# Mutational analysis of a nanobody interface on a basic blue protein

The target is a basic blue protein-like sequence from Panicum, possibly one domain of a longer protein. The binder is a nanobody of 116 residues, and both chains are numbered sequentially.

Target sequence: MVAAESRLWPVGDSHGWTFGVLGWPNYKPIKAGDVLWFKYPRGVHNVVQVHEPGHYSTCDIPDNATIWTSGDNRITIPRGMSFICGIRDHCKNGLKIAVTAS

Starting nanobody: QVQLVESGGGLVRTGGSLRLSCAASGSISGDSIAKWYRQAPGLQREWIATINQFGRTYYASSVEGRFTGSRENEETVYLYLNNLEPEDTAVYYCEVRLLWTDVRYWGQGTQVTVSS

Folding the sequences together gives this model.
Amino acid sequence: MVAAESRLWPVGDSHGWTFGVLGWPNYKPIKAGDVLWFKYPRGVHNVVQVHEPGHYSTCDIPDNATIWTSGDNRITIPRGMSFICGIRDHCKNGLKIAVTAS
Amino acid sequence: QVQLVESGGGLVRTGGSLRLSCAASGSISGDSIAKWYRQAPGLQREWIATINQFGRTYYASSVEGRFTGSRENEETVYLYLNNLEPEDTAVYYCEVRLLWTDVRYWGQGTQVTVSS
Repeated sequence: MVAAESRLWPVGDSHGWTFGVLGWPNYKPIKAGDVLWFKYPRGVHNVVQVHEPGHYSTCDIPDNATIWTSGDNRITIPRGMSFICGIRDHCKNGLKIAVTAS
Repeated sequence: QVQLVESGGGLVRTGGSLRLSCAASGSISGDSIAKWYRQAPGLQREWIATINQFGRTYYASSVEGRFTGSRENEETVYLYLNNLEPEDTAVYYCEVRLLWTDVRYWGQGTQVTVSS
């Protein structure tokens, strides 16, 4: 059995990981095993993986959160996951996504 | 590079109080997560408190209600230790995780000794 092909999804399409990305995942057929590509200027944002709906809602960073900072992050998702920018007030201003995966 | 220096430890009687500080060589306010750990002789390092980037605090059950963490300014984090017991005897460490780089810094620790 050959492993299923994974797809690369540029988060925010041509705009990248930036403000206004909140609705980006809507209606996208993202599947387990796909790759999310977070592109942003280094030193402007980060990418924080959050598992709990409460942390996504409040923009809190959990103690053991995985954080990416390089400006070019390719993250394979095994299931639906949520991501926030943990910098300053960016998450509270909408720099976050909740991804559903089938 | 950020350097962290813990201070404020010492010898105190049961029921006493201490204020520990964690002083950074650069700004850590607003873009970092600070944590306090302690390590008693022969035991593994134990997480005891977190002060997140918004100033919200979380505590291990062993210290909740007795210890309070806070930020003073852009360079200093505190841990207030109240109602100390001999079981609180340990070296106390602070850790700061910078959110811009995901780099973690540790201090050298400060000794707290609680006598009966």

All structures and binding outcomes here are computed from predicted interfaces; none has been measured.

The site is formed mostly by target loops, with Thr58 and Lys92 in helices. It mixes acidic residues (Asp60, Asp63, Asp89), basic ones (Arg88, Lys92) and hydrophobic ones (Val44, Ile61, Ile67, Ile87). In the starting model, binder Asp31 forms a salt bridge with target Arg88, and binder Arg56 forms one with Asp60. Binder Ile33, Gln53 and Leu99 lie against Ile61, while Trp100 covers Gly43, Val44 and Ile87.

## 1. Mutant N52P, T101G

The mutations N52P (CDR2) and T101G (CDR3) together make the modelled interface deteriorate sharply, so the starting design remains the current lead. Asn52 only grazes target Asp60, and Thr101 only grazes Thr69. The mutant has no reliable predicted pose. Proline restricts the backbone and glycine loosens it, so altered loop shape may be responsible; the two effects cannot be separated.

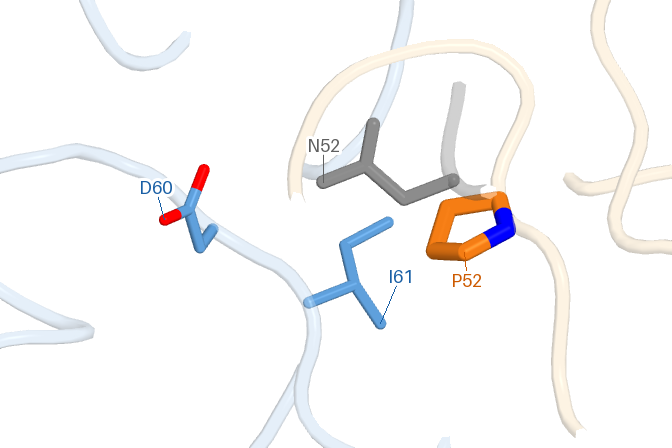
Close-up of N52P near target Asp60 and Ile61, with the old side chain in gray, the new one in orange and target residues in blue. Each close-up shows one of several predicted models, with close polar atoms joined by dashes; some don't hold up in repeat predictions, and the text doesn't count them.

## 2. Mutant R97M

R97M, in CDR3, is strongly disfavored by the calculation, and the lead is unchanged. The Arg97 side chain hydrogen-bonds to the backbone of target Ala65 and rests against Ile67. The model finds no dependable placement for the mutant. Methionine can fill space but cannot supply arginine's charge or hydrogen bonds, which probably matters here.

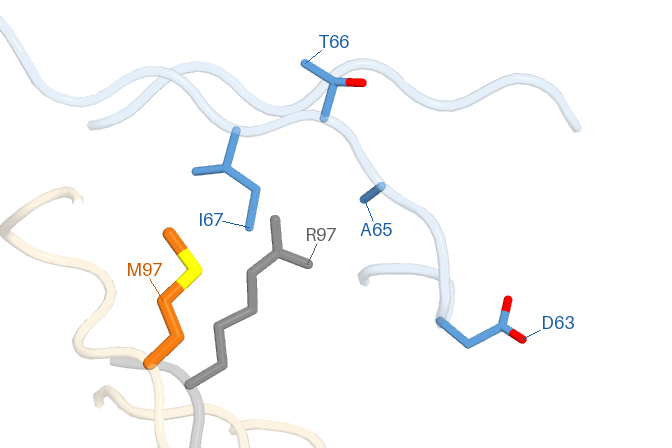
Close-up of R97M with target residues Asp63, Ala65, Thr66 and Ile67.

## 3. Mutant I33W, R56Q

With I33W (CDR1) and R56Q (CDR2) combined, computed binding goes down by a large margin; the lead stays. Ile33 sits against target Ile61, and Arg56 pairs with Asp60 despite having Lys92 nearby. The mutant's pose is unreliable. Tryptophan is much bulkier than isoleucine, and glutamine lacks arginine's charge; either change could contribute.

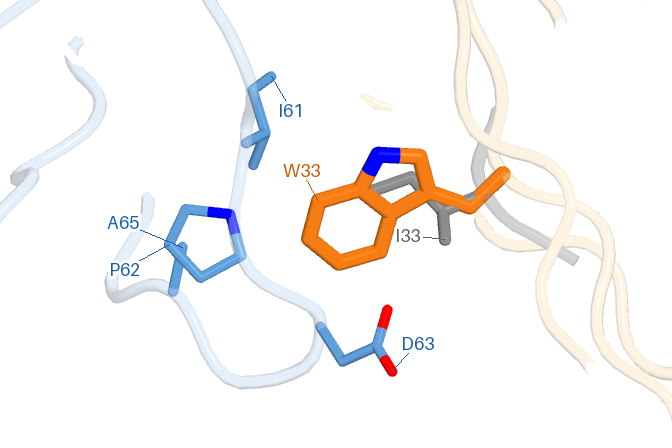
Close-up of I33W with target residues Ile61, Pro62, Asp63 and Ala65.

## 4. Mutant D31Q, R56K

The pair D31Q (CDR1) and R56K (CDR2) is expected to reduce affinity greatly, and the lead is retained. Asp31 forms the salt bridge with target Arg88, and Arg56 the one with Asp60. No trustworthy pose emerges for the mutant. Glutamine has no charge to offer Arg88, a plausible cost, whereas lysine keeps its positive charge, so its share is unclear.

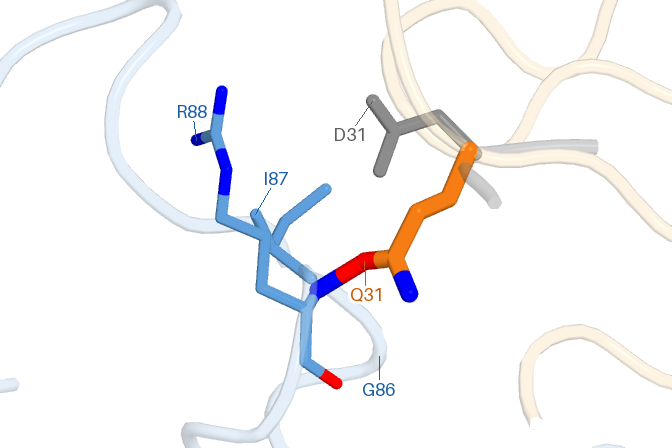
Close-up of D31Q with target residues Gly86, Ile87 and Arg88.

## 5. Mutant F54L

The single CDR2 mutation F54L improves the modelled interface, and this mutant becomes the current lead. Phe54 lies against target Cys59 and Lys92; Leu54 instead touches Asp89. Elsewhere, the Arg56 side chain gains a hydrogen bond to the backbone of Thr58. The smaller side chain may let its neighbors settle better, though the contacts do not prove it.

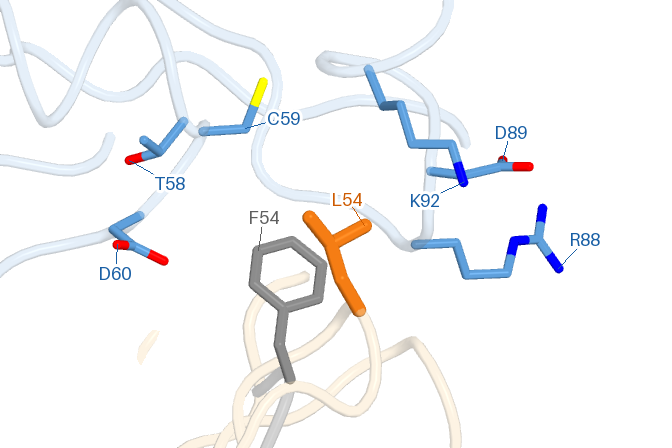
Close-up of F54L with target residues Thr58, Cys59, Asp60, Arg88, Asp89 and Lys92.

## 6. Mutant R97E, D102H

Combining R97E and D102H, both in CDR3, sends computed binding far down; F54L remains the lead. In that lead, the Arg97 side chain hydrogen-bonds to the backbones of target Asp63 and Ala65, while Asp102 touches Ile67. The mutant has no dependable pose. Glutamate would bring negative charge close to Asp63, a likely source of repulsion, but the part played by histidine is unresolved.

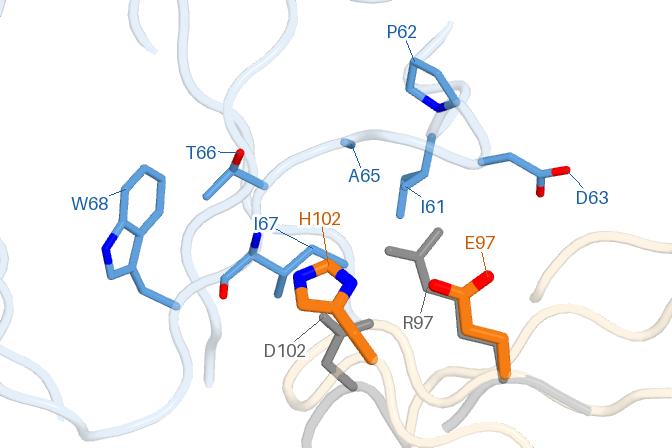
R97E and D102H laid onto the earlier design's pose, near target residues including Asp63, Ala65 and Ile67.

## 7. Mutant Q53N, R56T

Q53N and R56T, both in CDR2, are together disfavored by the calculation, and the lead does not change. Asn53 still rests on target Ile61 but loses the side-chain hydrogen bond to the Cys59 backbone. Thr56 keeps a hydrogen bond to Asp60 but gives up the salt bridge and the link to Thr58. Both replacements are shorter, and threonine is uncharged, which probably weakens this polar edge.

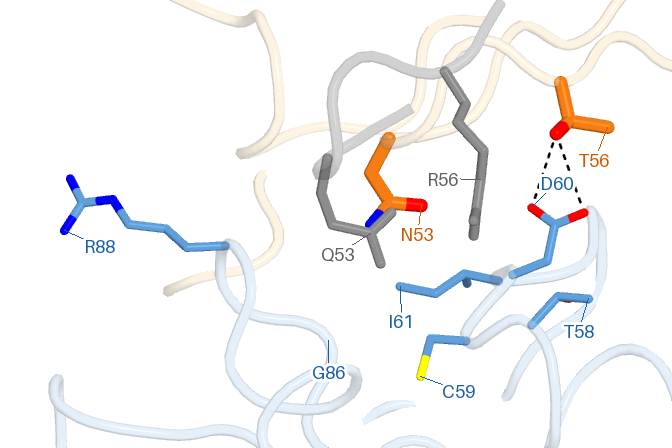
Close-up of Q53N and R56T with target residues including Thr58, Cys59, Asp60 and Ile61.

## 8. Mutant Q53I, D102F

The mutations Q53I (CDR2) and D102F (CDR3) are jointly expected to reduce affinity by a wide margin, leaving the lead in place. Gln53 uses its side chain to reach the Cys59 backbone, and Asp102 lies against target Ile67. The mutant's pose cannot be trusted. Isoleucine cannot make Gln53's hydrogen bond, and phenylalanine adds bulk at 102; which matters more is unknown.

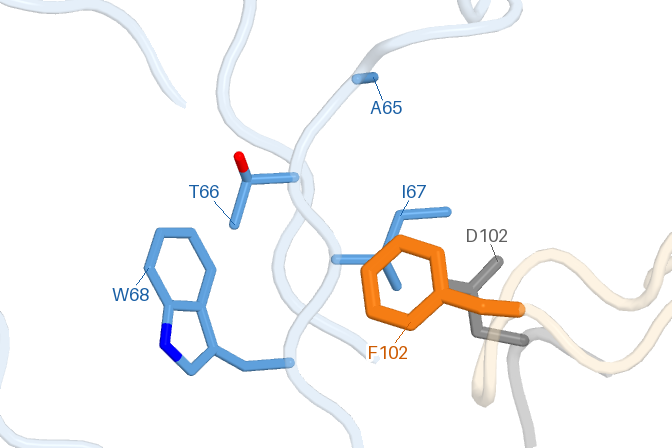
D102F laid onto the earlier design's pose, near target residues Ala65, Thr66, Ile67 and Trp68.

## 9. Mutant W100L, D102N

W100L and D102N, two CDR3 mutations, together improve the modelled interface, and both are carried forward in a new lead. Trp100 touches only Ile87 in the previous lead, whereas Leu100 reaches target Gly43, Val44 and Ile87. Asn102 keeps the contact with Ile67. A smaller hydrophobic side chain may suit the patch at 100 better, but D102N could also contribute.

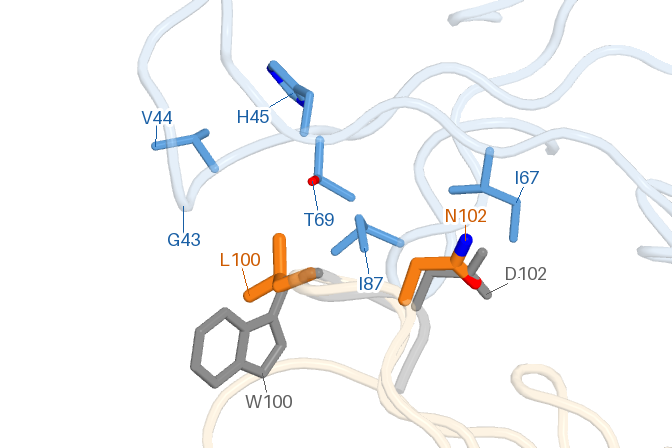
Close-up of W100L and D102N with target residues including Gly43, Val44, Ile67 and Ile87.

## 10. Mutant T101L

For T101L, in CDR3, the calculation gives essentially unchanged binding, and the lead is kept. Both Thr101 and Leu101 only brush target Thr69. Asn102 gains a side-chain hydrogen bond to the Ile67 backbone, without a visible benefit. The position probably lies too far out for extra hydrophobic surface to count.

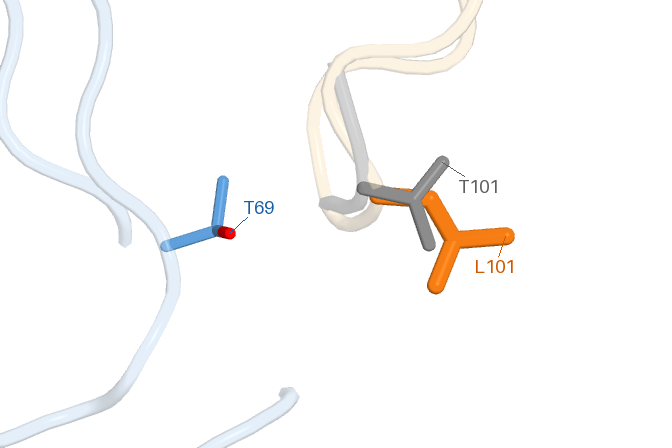
Close-up of T101L with target residue Thr69.

## 11. Mutant L99A

L99A, in CDR3, causes a severe predicted loss of binding, so the lead stands. Leu99 makes a hydrogen bond through its own backbone to target Asn46, while its side chain covers Ile61. The mutant yields no reliable pose. Alanine removes most of the hydrophobic side chain, probably leaving Ile61 poorly covered.

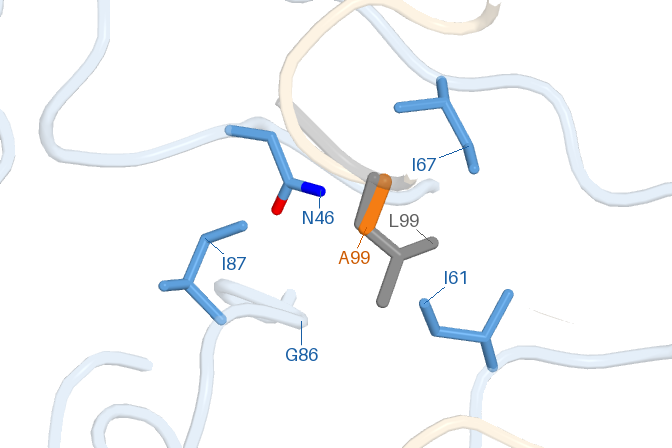
Close-up of L99A with target residues Asn46, Ile61, Ile67, Gly86 and Ile87.

## 12. Mutant A34V, V103T

The pair A34V (CDR1) and V103T (CDR3) is favored by the calculation, and both mutations enter the new current lead. Neither position has a steady contact with the target before or after the change. The contacts therefore do not explain the gain; an indirect effect within the nanobody is possible, and the two contributions remain unseparated.

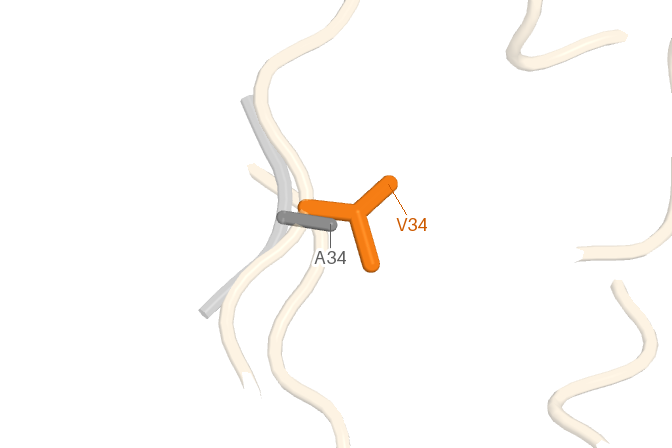
Close-up of A34V, with no target residue close enough to be drawn.

## 13. Mutant L99F, L100I

Together, the CDR3 mutations L99F and L100I make the modelled interface much worse, and the lead is retained. Phe99 keeps the backbone hydrogen bond to target Asn46 and adds contact with Ile67, but Ile100 loses Val44. Asp31 also loses its salt bridge with Arg88, and Arg56 its link to the Thr58 backbone. The larger ring at 99 may shift the binder, though Ile100 may share the blame.

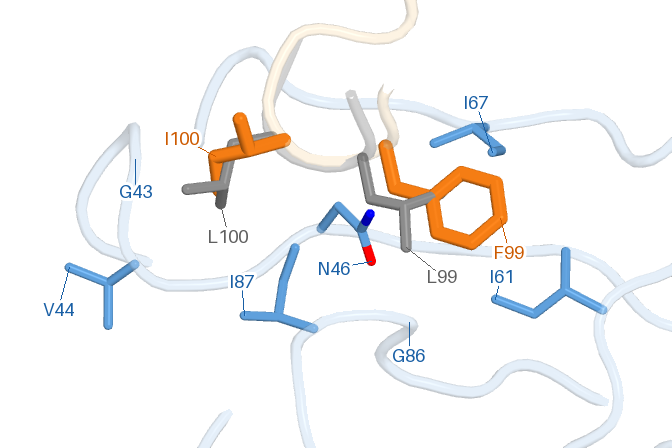
Close-up of L99F and L100I with target residues including Val44, Asn46, Ile61, Ile67 and Ile87.

## 14. Mutant L99Y

Changing the same CDR3 leucine alone, L99Y is expected to reduce affinity drastically; the lead does not move. The contacts at stake are again the backbone hydrogen bond to target Asn46 and the cover over Ile61. No dependable pose is predicted. Tyrosine is larger than leucine and carries a polar hydroxyl, either of which may fit poorly beside the isoleucine.

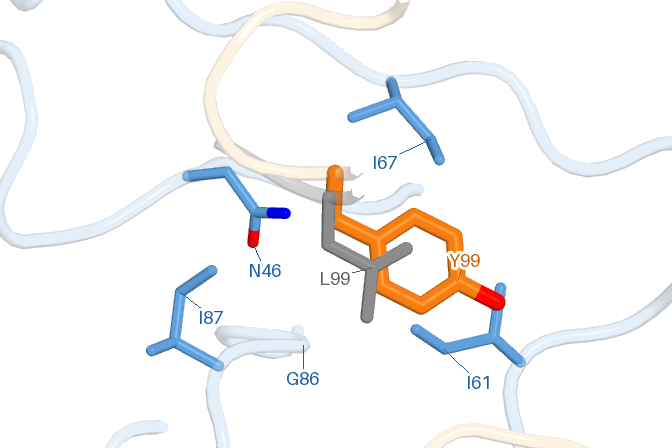
Close-up of L99Y with target residues Asn46, Ile61, Ile67, Gly86 and Ile87.

## 15. Mutant N102I

With N102I, in CDR3, computed binding goes down, and the lead is unchanged. Ile102 still touches target Ile67 and adds Thr69. Yet the Arg97 side chain loses its hydrogen bond to the Ala65 backbone, and Leu100 loses Val44. The added hydrophobic contact apparently does not repay those losses.

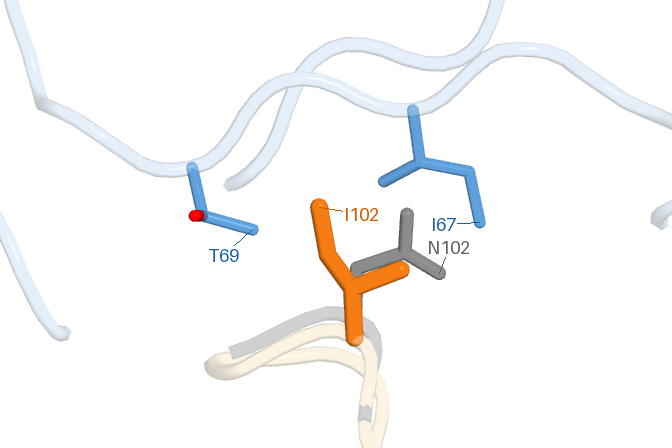
Close-up of N102I with target residues Ile67 and Thr69.

## 16. Mutant L99M, L100P

L99M and L100P, again in CDR3, are together heavily disfavored by the calculation; the lead survives. Met99 touches target Ile61 and Ile87 but loses the backbone bond to Asn46, which Pro100 now makes instead. Pro100 gives up the Gly43, Val44 and Ile87 contacts. Salt bridging from Arg56 to Asp60 also disappears. Proline's rigid backbone may reshape the loop, but the mutations are not separated.

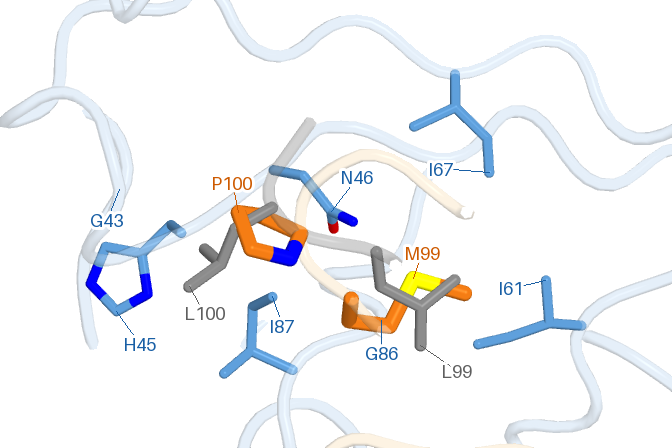
Close-up of L99M and L100P with target residues including Gly43, Asn46, Ile61 and Ile87.

## 17. Mutant N102W

N102W, a single CDR3 mutation, brings a large predicted loss, and the lead remains. Trp102 spans target Ile61 and Ile67, more surface than Asn102 covers. In exchange, Arg97 loses its hydrogen bonds to the Asp63 and Ala65 backbones, and Leu100 loses Val44. The bulky ring probably displaces these neighbors.

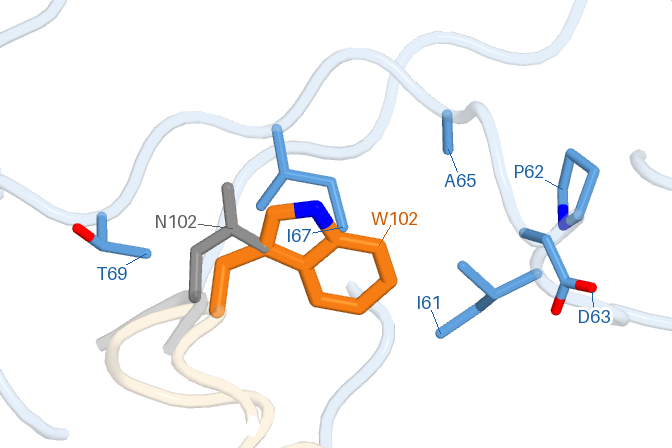
Close-up of N102W with target residues including Ile61, Asp63, Ala65, Ile67 and Thr69.

## 18. Mutant K35R, L99T

The combination K35R (CDR1) and L99T (CDR3) makes the modelled interface deteriorate badly, so the lead holds. Arg35 keeps the salt bridge with target Asp63, and Thr99 keeps contact with Asn46 and Ile61. Losses appear elsewhere: Gly30 no longer bonds to Arg88, nor Arg97 to the Asp63 backbone. Threonine is smaller and more polar than leucine, a plausible weakness, but K35R may matter too.

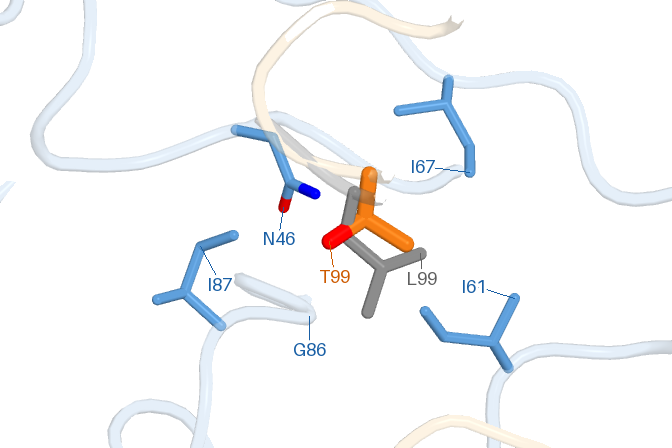
Close-up of L99T with target residues Asn46, Ile61, Ile67, Gly86 and Ile87.

## 19. Mutant N52K, L54R

N52K and L54R, both in CDR2, are jointly expected to reduce affinity by a large margin, and the lead is not replaced. Lys52 gains a salt bridge with target Asp60. Arg54, however, leaves Cys59 and Lys92 for Arg88, while the salt bridges from Asp31 to Arg88 and from Lys35 to Asp63 vanish. Placing positive charge beside Arg88 is probably unfavorable.

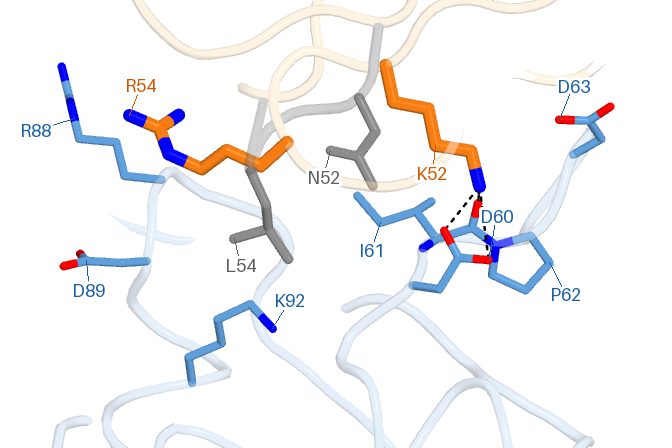
Close-up of L54R and N52K with target residues including Asp60, Arg88, Asp89 and Lys92.

## The final design and what the target wants

The best design overall is the lead established by A34V, V103T. It also carries F54L, W100L and D102N, and its predicted binding is far better than that of the starting nanobody, with moderate confidence in the interface.

Final nanobody: QVQLVESGGGLVRTGGSLRLSCAASGSISGDSIVKWYRQAPGLQREWIATINQLGRTYYASSVEGRFTGSRENEETVYLYLNNLEPEDTAVYYCEVRLLLTNTRYWGQGTQVTVSS

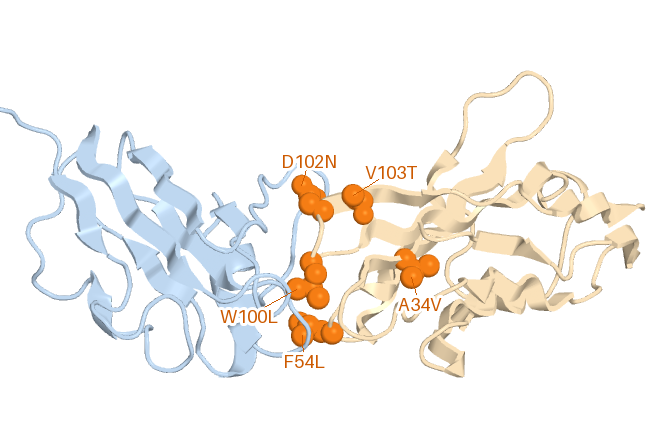
The whole final complex, with the target in pale blue, the binder in pale orange and the side chains that differ from the start as orange spheres.

The predictions favor a hydrophobic center framed by matched charges. At binder position 99, they favor leucine against target Ile61: alanine and tyrosine each fail alone, while phenylalanine, methionine and threonine fail in pairs. Position 100 appears to suit leucine, beside Gly43, Val44 and Ile87, though every change there is paired.

Position 97 calls for arginine, reaching the Asp63 and Ala65 backbones; methionine fails alone, and glutamate fails in a pair. Arg56, facing Asp60, and Asp31, facing Arg88, look worth keeping, although their replacements are tested only in combinations. The same caution covers Ile33 at Ile61 and Gln53 at the Cys59 backbone.

At 54, leucine is preferred to phenylalanine, and arginine beside Arg88 and Lys92 looks unwise. At 102, small, polar asparagine outperforms isoleucine and tryptophan, whose extra contacts accompany the loss of Arg97's bonds. Position 101 tolerates leucine without gain. The predictions therefore advise against bulk near Ile67, against mismatched charge, and against judging a mutation by its new contacts alone.